Q: The target is a predicted DNA-binding protein with an XRE-type HTH domain, from Alphaproteobacteria.

Target sequence: MVETESVSYTNDTAFHALGLEDADEMVVRADLMRAIGQIIATRGLTQSQAGALMGLDQPRVSDLVQGRISRFSTDRLLRALRDLGQDVNIRVTPAAGQEKGTIRVAS

Starting nanobody: QVQLQESGGGLVQAGGSLRLSCAASGSTSNILFMGWYRQAPGKQRELVAVIYEKYYYDADSVKGRFTISRDNAKNTVYLQMDSLRPEDTAVYYCNAADRYYPGADYWGQGTQVTVSS

Predicted starting complex, target first:
């Protein structure tokens, strides 16, 4: 009898069940949401004002600030950063020592 | 090197609520994700929710009813379960993991949640 492998973070199947590709996608969305939240705070924007800039209603901005990843695709978050006046730059480099690389938001 | 201790399971009537807790101890500084899985009899274990810092993702099967949260000072993750249904009956497992580290997943022993009709 062949048993089905259990769901785990390390084989990405946990993230597939949530509709994410892998752990990198979750962390990337989180880091982009953090960056957006920091810009909102630094500029002293209300959630309504931030929503107007990003094209989001206030409930969606509240979800963003509270950390609800499921409400936001990576693509939507990248566009939100541009709407807040940020340049988004992507740099690709060879992976060190691994067959598969990682995807990260640079600090 | 990480130990996980669940609590809060039990028997509850449909429509009721339970709050699960999971405290992490040991070498906890490298934990990236914490989360909850569940396994009903005869079914595969499924992810219920996962949290990274304050950023969380919940499964569609529990959306609007379960809320994951994390107390970073206590290295404790919670699952608030509201509007419980008999199909939520399962053993609930706490899990913690480093990013990219096969074999670094840590599991609790599980806590039984039983929802009666």
């Amino acid at each position: 009898m062949v048993e089905t492998e259990s769901v785990s973070y390390t084989n990405d199947t946990a993230f597939h069940a949530l509709g994410l590709e892998d752990a990198d996608e979750m962390v990337v969305r989180a880091d982009l949401m953090r960056a957006i939240g920091q810009i909102i705070a630094t500029r002293g924007l209300t959630q309504s004002q931030a929503g107007a800039l990003m094209g989001l209603d206030q409930p969606r901005v509240s979800d963003l600030v509270q950390g609800r990843i499921s409400r936001f695709s990576t693509d939507r978050l990248l566009r939100a950063l541009r709407d807040l006046g940020q340049d988004v730059n992507i740099r690709v480099t060879p992976a060190a020592g691994q067959e598969k690389g990682t995807i990260r938001v640079a600090s | 090197q990480v130990q996980l201790q669940e609590s809060g399971g039990g028997l509850v009537q449909a429509g009721g609520s339970l709050r699960l807790s999971c405290a992490a101890s040991g070498s906890t500084s490298n934990i990236l994700f914490m989360g909850w899985y569940r396994q009903a009899p005869g079914k595969q274990r499924e992810l219920v929710a996962v949290i990274y810092e304050k950023y969380y993702y919940d499964a569609d099967s529990v959306k609007g009813r379960f809320t994951i949260s994390r107390d970073n000072a206590k290295n404790t993750v919670y699952l608030q379960m509201d509007s419980l249904r008999p199909e939520d009956t399962a053993v609930y497992y706490c899990n913690a993991a480093d990013r990219y580290y096969p074999g670094a997943d840590y599991w609790g022993q599980g806590t039984q949640v039983t929802v009666s009709s």

A: All structures and binding outcomes here are computed predictions, not measurements.

Q: In the model, do I51H and Y100V tighten or loosen the complex?

A: They loosen the modelled complex. Binder Ile51 only grazes target Met26, and neither Tyr100 nor either replacement makes steady contact. The cost may be indirect: the binder shifts, and its Tyr57 stops packing against target Leu18 and Ile69. The starting nanobody remains the working design.

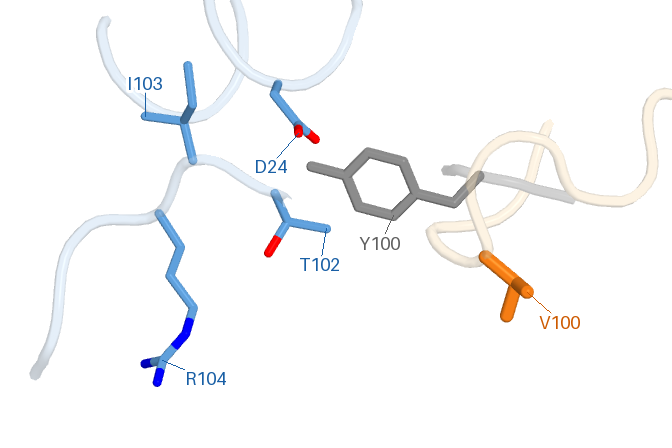
Y100V near target Asp24, Thr102 and Arg104, with the old side chain gray, the new orange and target residues blue. Here and below, any dashes link polar atoms that lie close in one sampled model; the text goes by what most predictions agree on, which may be fewer bonds.

Q: Is the Y56L, R99Q variant worth pursuing?

A: No, predicted binding is far worse. Binder Tyr56 pairs its backbone with target Gly67 and Ile69 and rests against Arg68, while binder Arg99 forms a salt bridge with target Asp24. The variant has no reliable placement, and either mutation could be responsible.

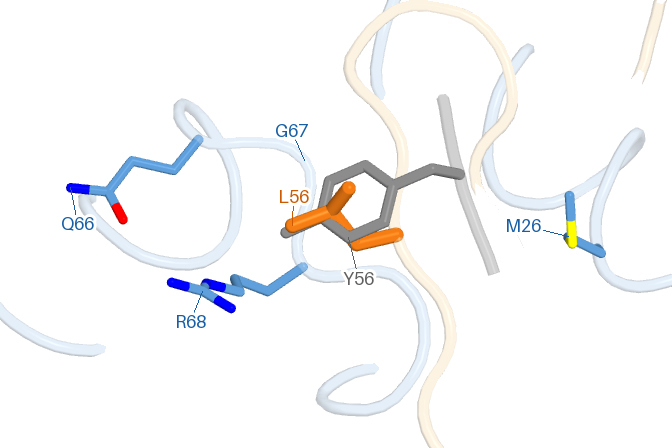
Y56L near target Gly67 and Arg68.

Q: Are F33V, Y55W and Y56W together a gain or a loss?

A: A large predicted loss, with no dependable pose. Binder Phe33 sits among target Tyr9, Phe15, Ala23, Met26 and Val27, and binder Tyr55 among target Ala30, Met33, Arg34, Gly67 and Ile69. Valine may underfill the first patch, while two tryptophans may crowd the second.

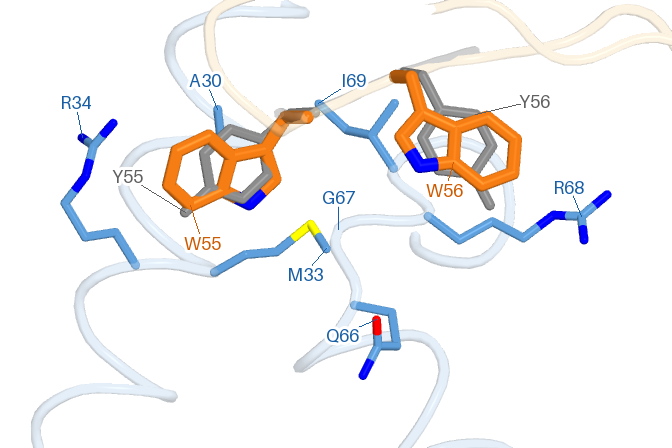
Y55W and Y56W near target Met33, Arg34 and Arg68.

Q: Which binds more tightly, the F33K, Y57F variant or the working design?

A: The working design, by prediction. Lys33 brings charge to a hydrophobic patch and keeps only target Ala23 and Met26. Phe57 lacks tyrosine's hydroxyl and loses the hydrogen bond to target Leu18's backbone, along with packing against Leu18 and Ile69.

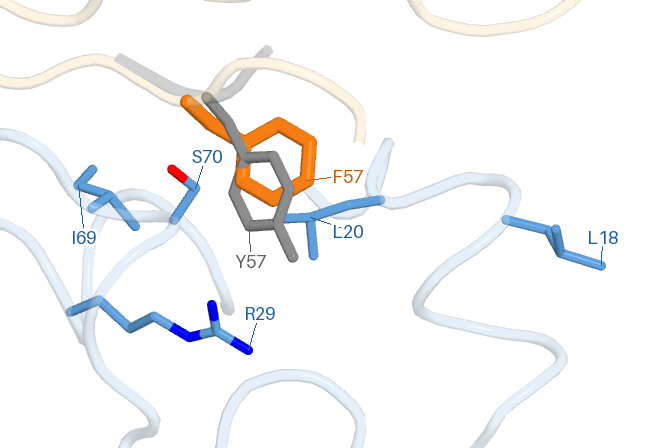
Y57F near target Leu18, Leu20 and Ser70.

Q: Do A59T and D105K tighten or loosen the complex?

A: Neither; modelled binding is about the same, so they are not kept. Binder position 59 brushes target Leu18 either way, and position 105 trades faint contacts with target Ser8, Tyr9 and Thr10 for one with Asn11. Such light contacts probably leave little to lose.

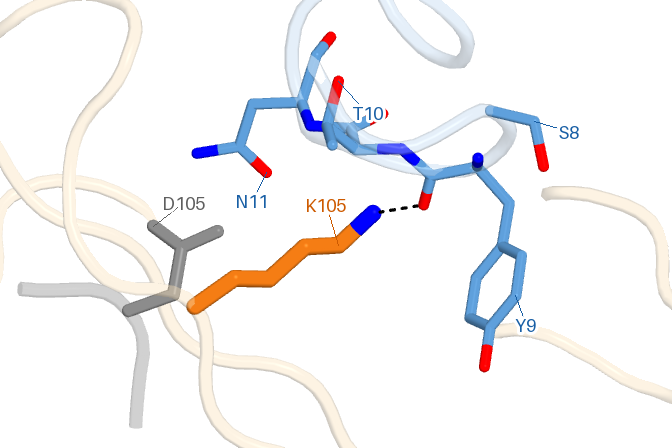
D105K near target Ser8 through Asn11.

Q: Is the Y55A, Y56G, R99K variant worth pursuing?

A: No, it is expected to bind far worse, and its position is uncertain. Lysine preserves the charge at binder position 99, but two packing rings disappear. Glycine may also loosen the backbone that pairs with target Gly67 and Ile69.

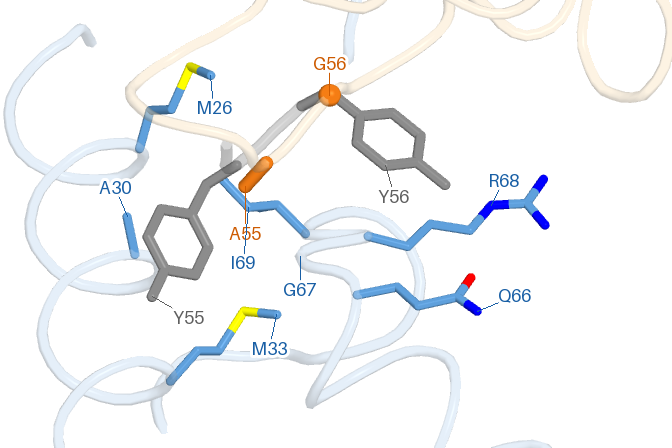
Y55A and Y56G overlaid on the earlier pose, near target Met33, Gly67 and Ile69.

Q: Is Y52H with D58T a gain or a loss?

A: A large computed loss, without a convincing pose. Binder Tyr52 lies against target Val27 and Ala30, whereas binder Asp58 hardly reaches the target. A smaller, more polar histidine may suit that surface poorly, though neither mutation is isolated.

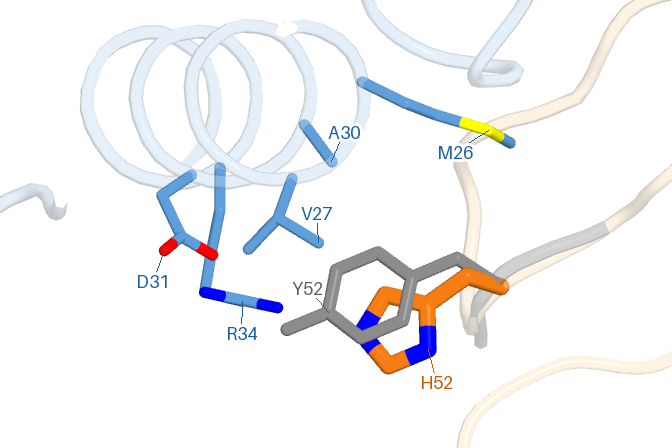
Y52H overlaid on the earlier pose, near target Val27 and Ala30.

Q: Which binds more tightly, the P102R, D105S variant or the working design?

A: The variant is predicted to, and becomes the working design. Its mutated residues explain little: Arg102 loses proline's faint contact with target Thr10, and Ser105 only grazes target Asn11. New packing elsewhere may help, with binder Tyr37 and Tyr101 meeting target Ala14 and Ala23, respectively.

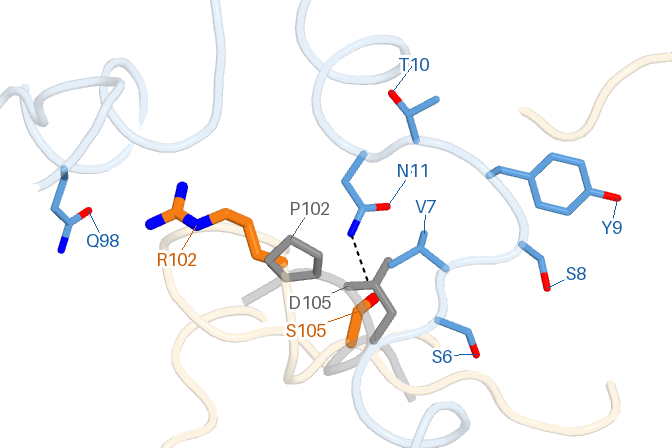
D105S and P102R near target Ser8, Thr10 and Asn11.

Q: Do Y57R and Y101R tighten or loosen the complex?

A: They greatly loosen the modelled complex, leaving no clear pose. Binder Tyr57 covers target Leu18, Leu20, Ile69 and Ser70, and binder Tyr101 meets target Asn11, Phe15 and Ala23. These largely nonpolar surfaces probably accommodate arginine poorly.

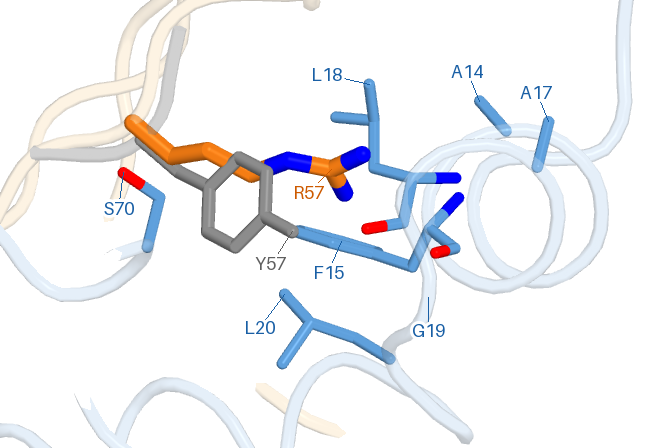
Y57R overlaid on the earlier pose, near target Leu18 and Leu20.

Q: Is the Y55V, Y57N variant worth pursuing?

A: No, computed binding is much weaker. Binder Val55 misses target Met33 and Arg34, which tyrosine reaches, and binder Asn57 retains only target Ile69. The shifted pose adds contacts elsewhere, apparently without making up for the lost packing.

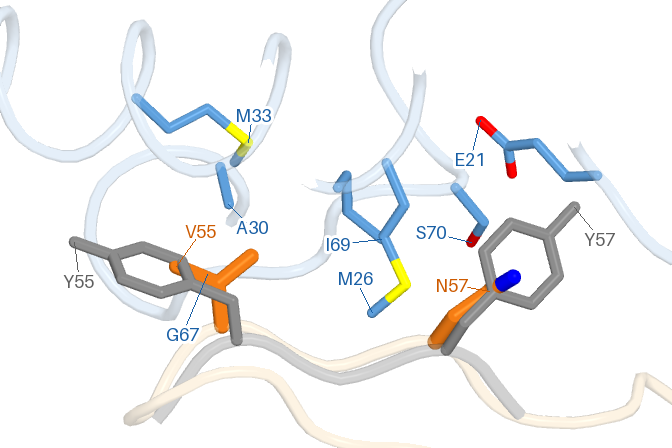
Y55V and Y57N near target Ala30, Met33 and Ile69.

Q: Is Y56Q with R99T a gain or a loss?

A: A large predicted loss, with no reliable placement. Binder Arg99 now only skims the target, so suspicion falls on removing Tyr56. Glutamine could make the same backbone bonds, suggesting that the ring against target Gly67 and Arg68 matters too.

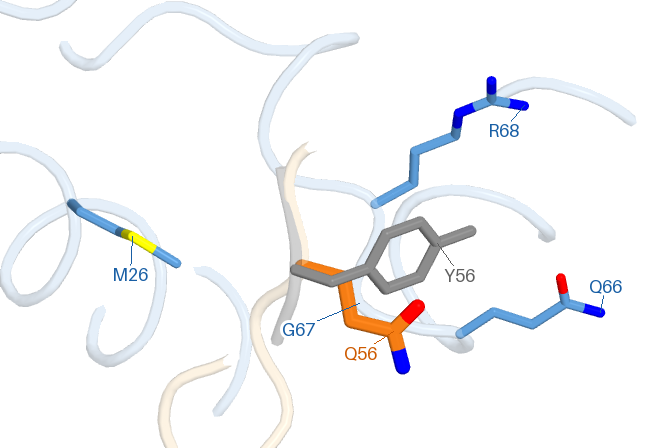
Y56Q overlaid on the earlier pose, near target Gly67 and Arg68.

Q: Which binds more tightly, the Y57V, D58S, R102P variant or the working design?

A: The variant, in the model, so all three mutations carry forward. Binder Val57 gives up tyrosine's hydrogen bond but nestles against target Leu18, Met26 and Ile69. Binder Ser58 loses aspartate's salt bridge to target Arg68, and the restored proline, like the arginine, makes no steady contact. The gain may come from a shifted pose, in which binder Tyr52 and Tyr56 hydrogen-bond to target Asp31 and Arg68, respectively.

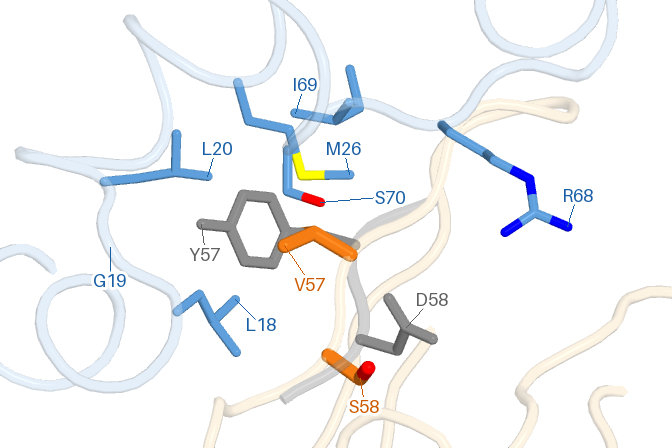
Y57V and D58S near target Leu18, Met26 and Arg68.

Q: Do Y55K and P102E tighten or loosen the complex?

A: They sharply loosen the predicted complex, and its pose becomes uncertain. Binder Pro102 has no steady contact to lose. The likelier cause is replacing its Tyr55 ring with a flexible, charged chain beside target Ala30, Met33 and Arg34.

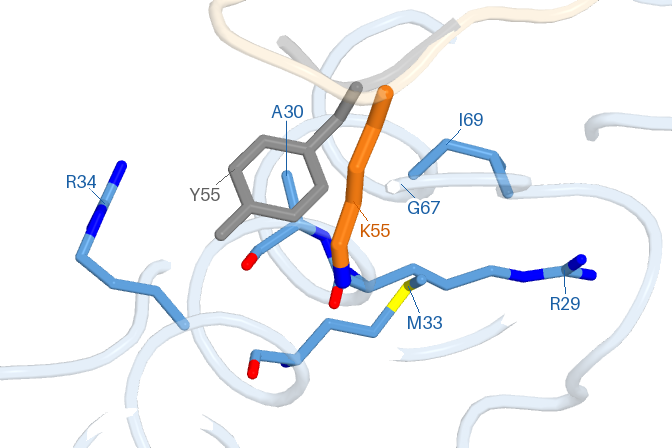
Y55K overlaid on the earlier pose, near target Ala30, Met33 and Arg34.

Q: Is the F33Y, S58A variant worth pursuing?

A: Yes, it is predicted to bind better and becomes the working design. Binder Tyr33 keeps phenylalanine's current contacts with target Ala23, Met26 and Val27 and adds Phe15, while binder position 58 still only brushes target Leu18. As the pose shifts, binder Val50 and Tyr52 gain packing and Val57 loses some. Fuller coverage of the hydrophobic patch may explain the pair's benefit.

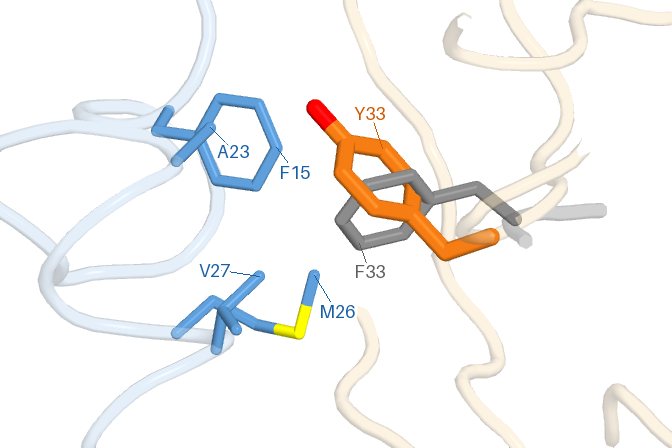
F33Y near target Phe15, Ala23, Met26 and Val27.

Q: Is P102L with G103F a gain or a loss?

A: A large modelled loss, with no trustworthy pose. Binder Pro102 now rests on target Thr102, and binder Gly103 pairs backbones with target Thr10. Proline and glycine may permit a loop shape that bulkier residues disrupt.

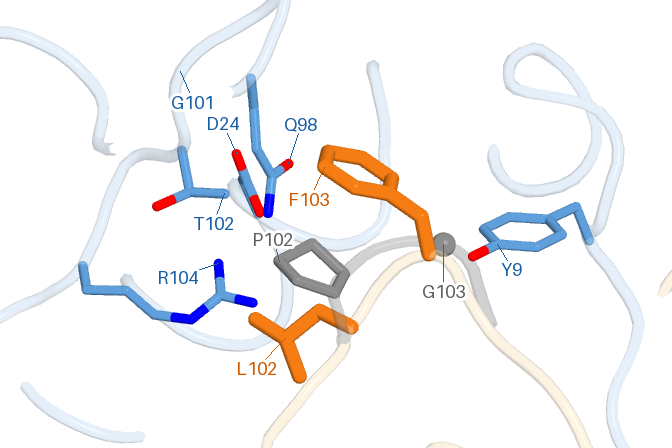
G103F and P102L overlaid on the earlier pose, near target Tyr9 and Thr102.

Q: Which binds more tightly, the Y52R, E53D, Y56E variant or the working design?

A: The working design, by a wide predicted margin. The variant, which cannot be placed reliably, removes two rings that pack against and hydrogen-bond to target Asp31 and Arg68. Shortening binder Glu53 may also strain its salt bridge with target Arg34.

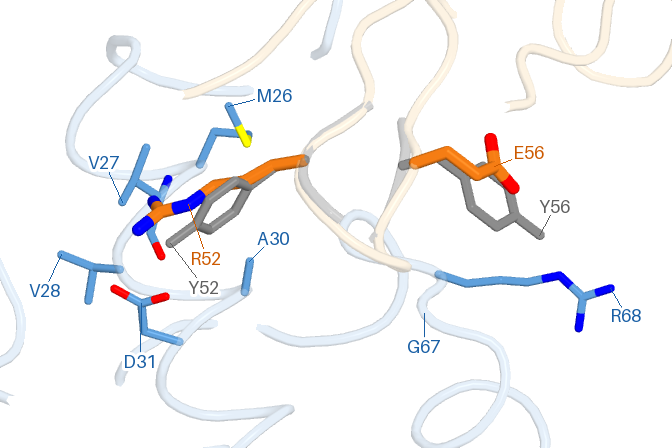
Y52R and Y56E overlaid on the earlier pose, near target Val27, Asp31 and Arg68.

Q: Do Y52D and S105N tighten or loosen the complex?

A: They greatly loosen the computed complex, leaving its pose unresolved. Aspartate removes binder Tyr52's ring from target Met26, Val27 and Ala30 and may repel Asp31. Asparagine could also disturb binder Ser105's backbone bond with target Ser8.

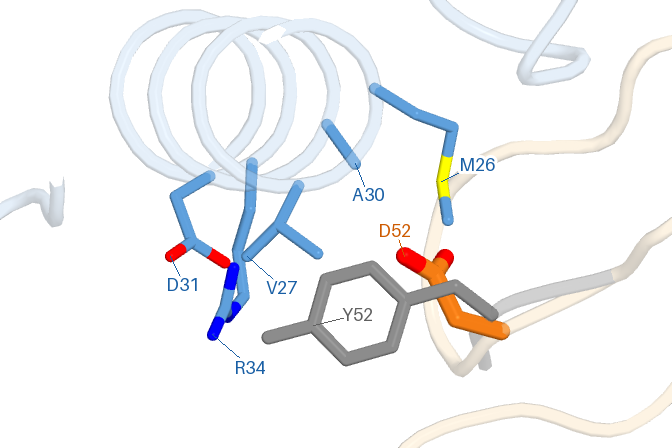
Y52D overlaid on the earlier pose, near target Val27, Ala30 and Asp31.

Q: Which design is best overall?

A: The one carrying F33Y, Y57V, D58A and D105S, which is predicted to bind far better than the start, with a confidently modelled interface.

Final sequence: QVQLQESGGGLVQAGGSLRLSCAASGSTSNILYMGWYRQAPGKQRELVAVIYEKYYVAADSVKGRFTISRDNAKNTVYLQMDSLRPEDTAVYYCNAADRYYPGASYWGQGTQVTVSS

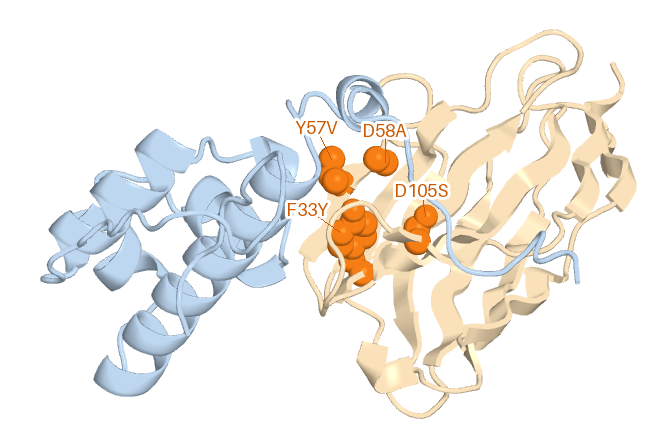
The whole final complex, with the target pale blue, the binder pale orange and side chains that differ from the start as orange spheres.

Q: What does this target want from a binder?

A: The predictions favor tyrosines at binder positions 33, 52 and 55, covering the target's helical surface around Phe15, Met26, Val27, Ala30 and Met33, and at 56, along target Gly67 to Ile69. Binder Glu53 supplies a negative charge for target Arg34. Hydrophobic binder residues Leu47, Val50 and Val57 gather around target Leu18, so position 57 needs no ring, and a small residue suffices at 58.

In the binder's CDR3 loop, they favor compact Gly103 and Ser105, whose backbones pair with target Thr10 and Ser8. They argue against shrinking or charging the four central aromatics, putting arginine or asparagine at 57, or adding bulk at 103. Every variant combines mutations, so these preferences for individual positions remain inferences.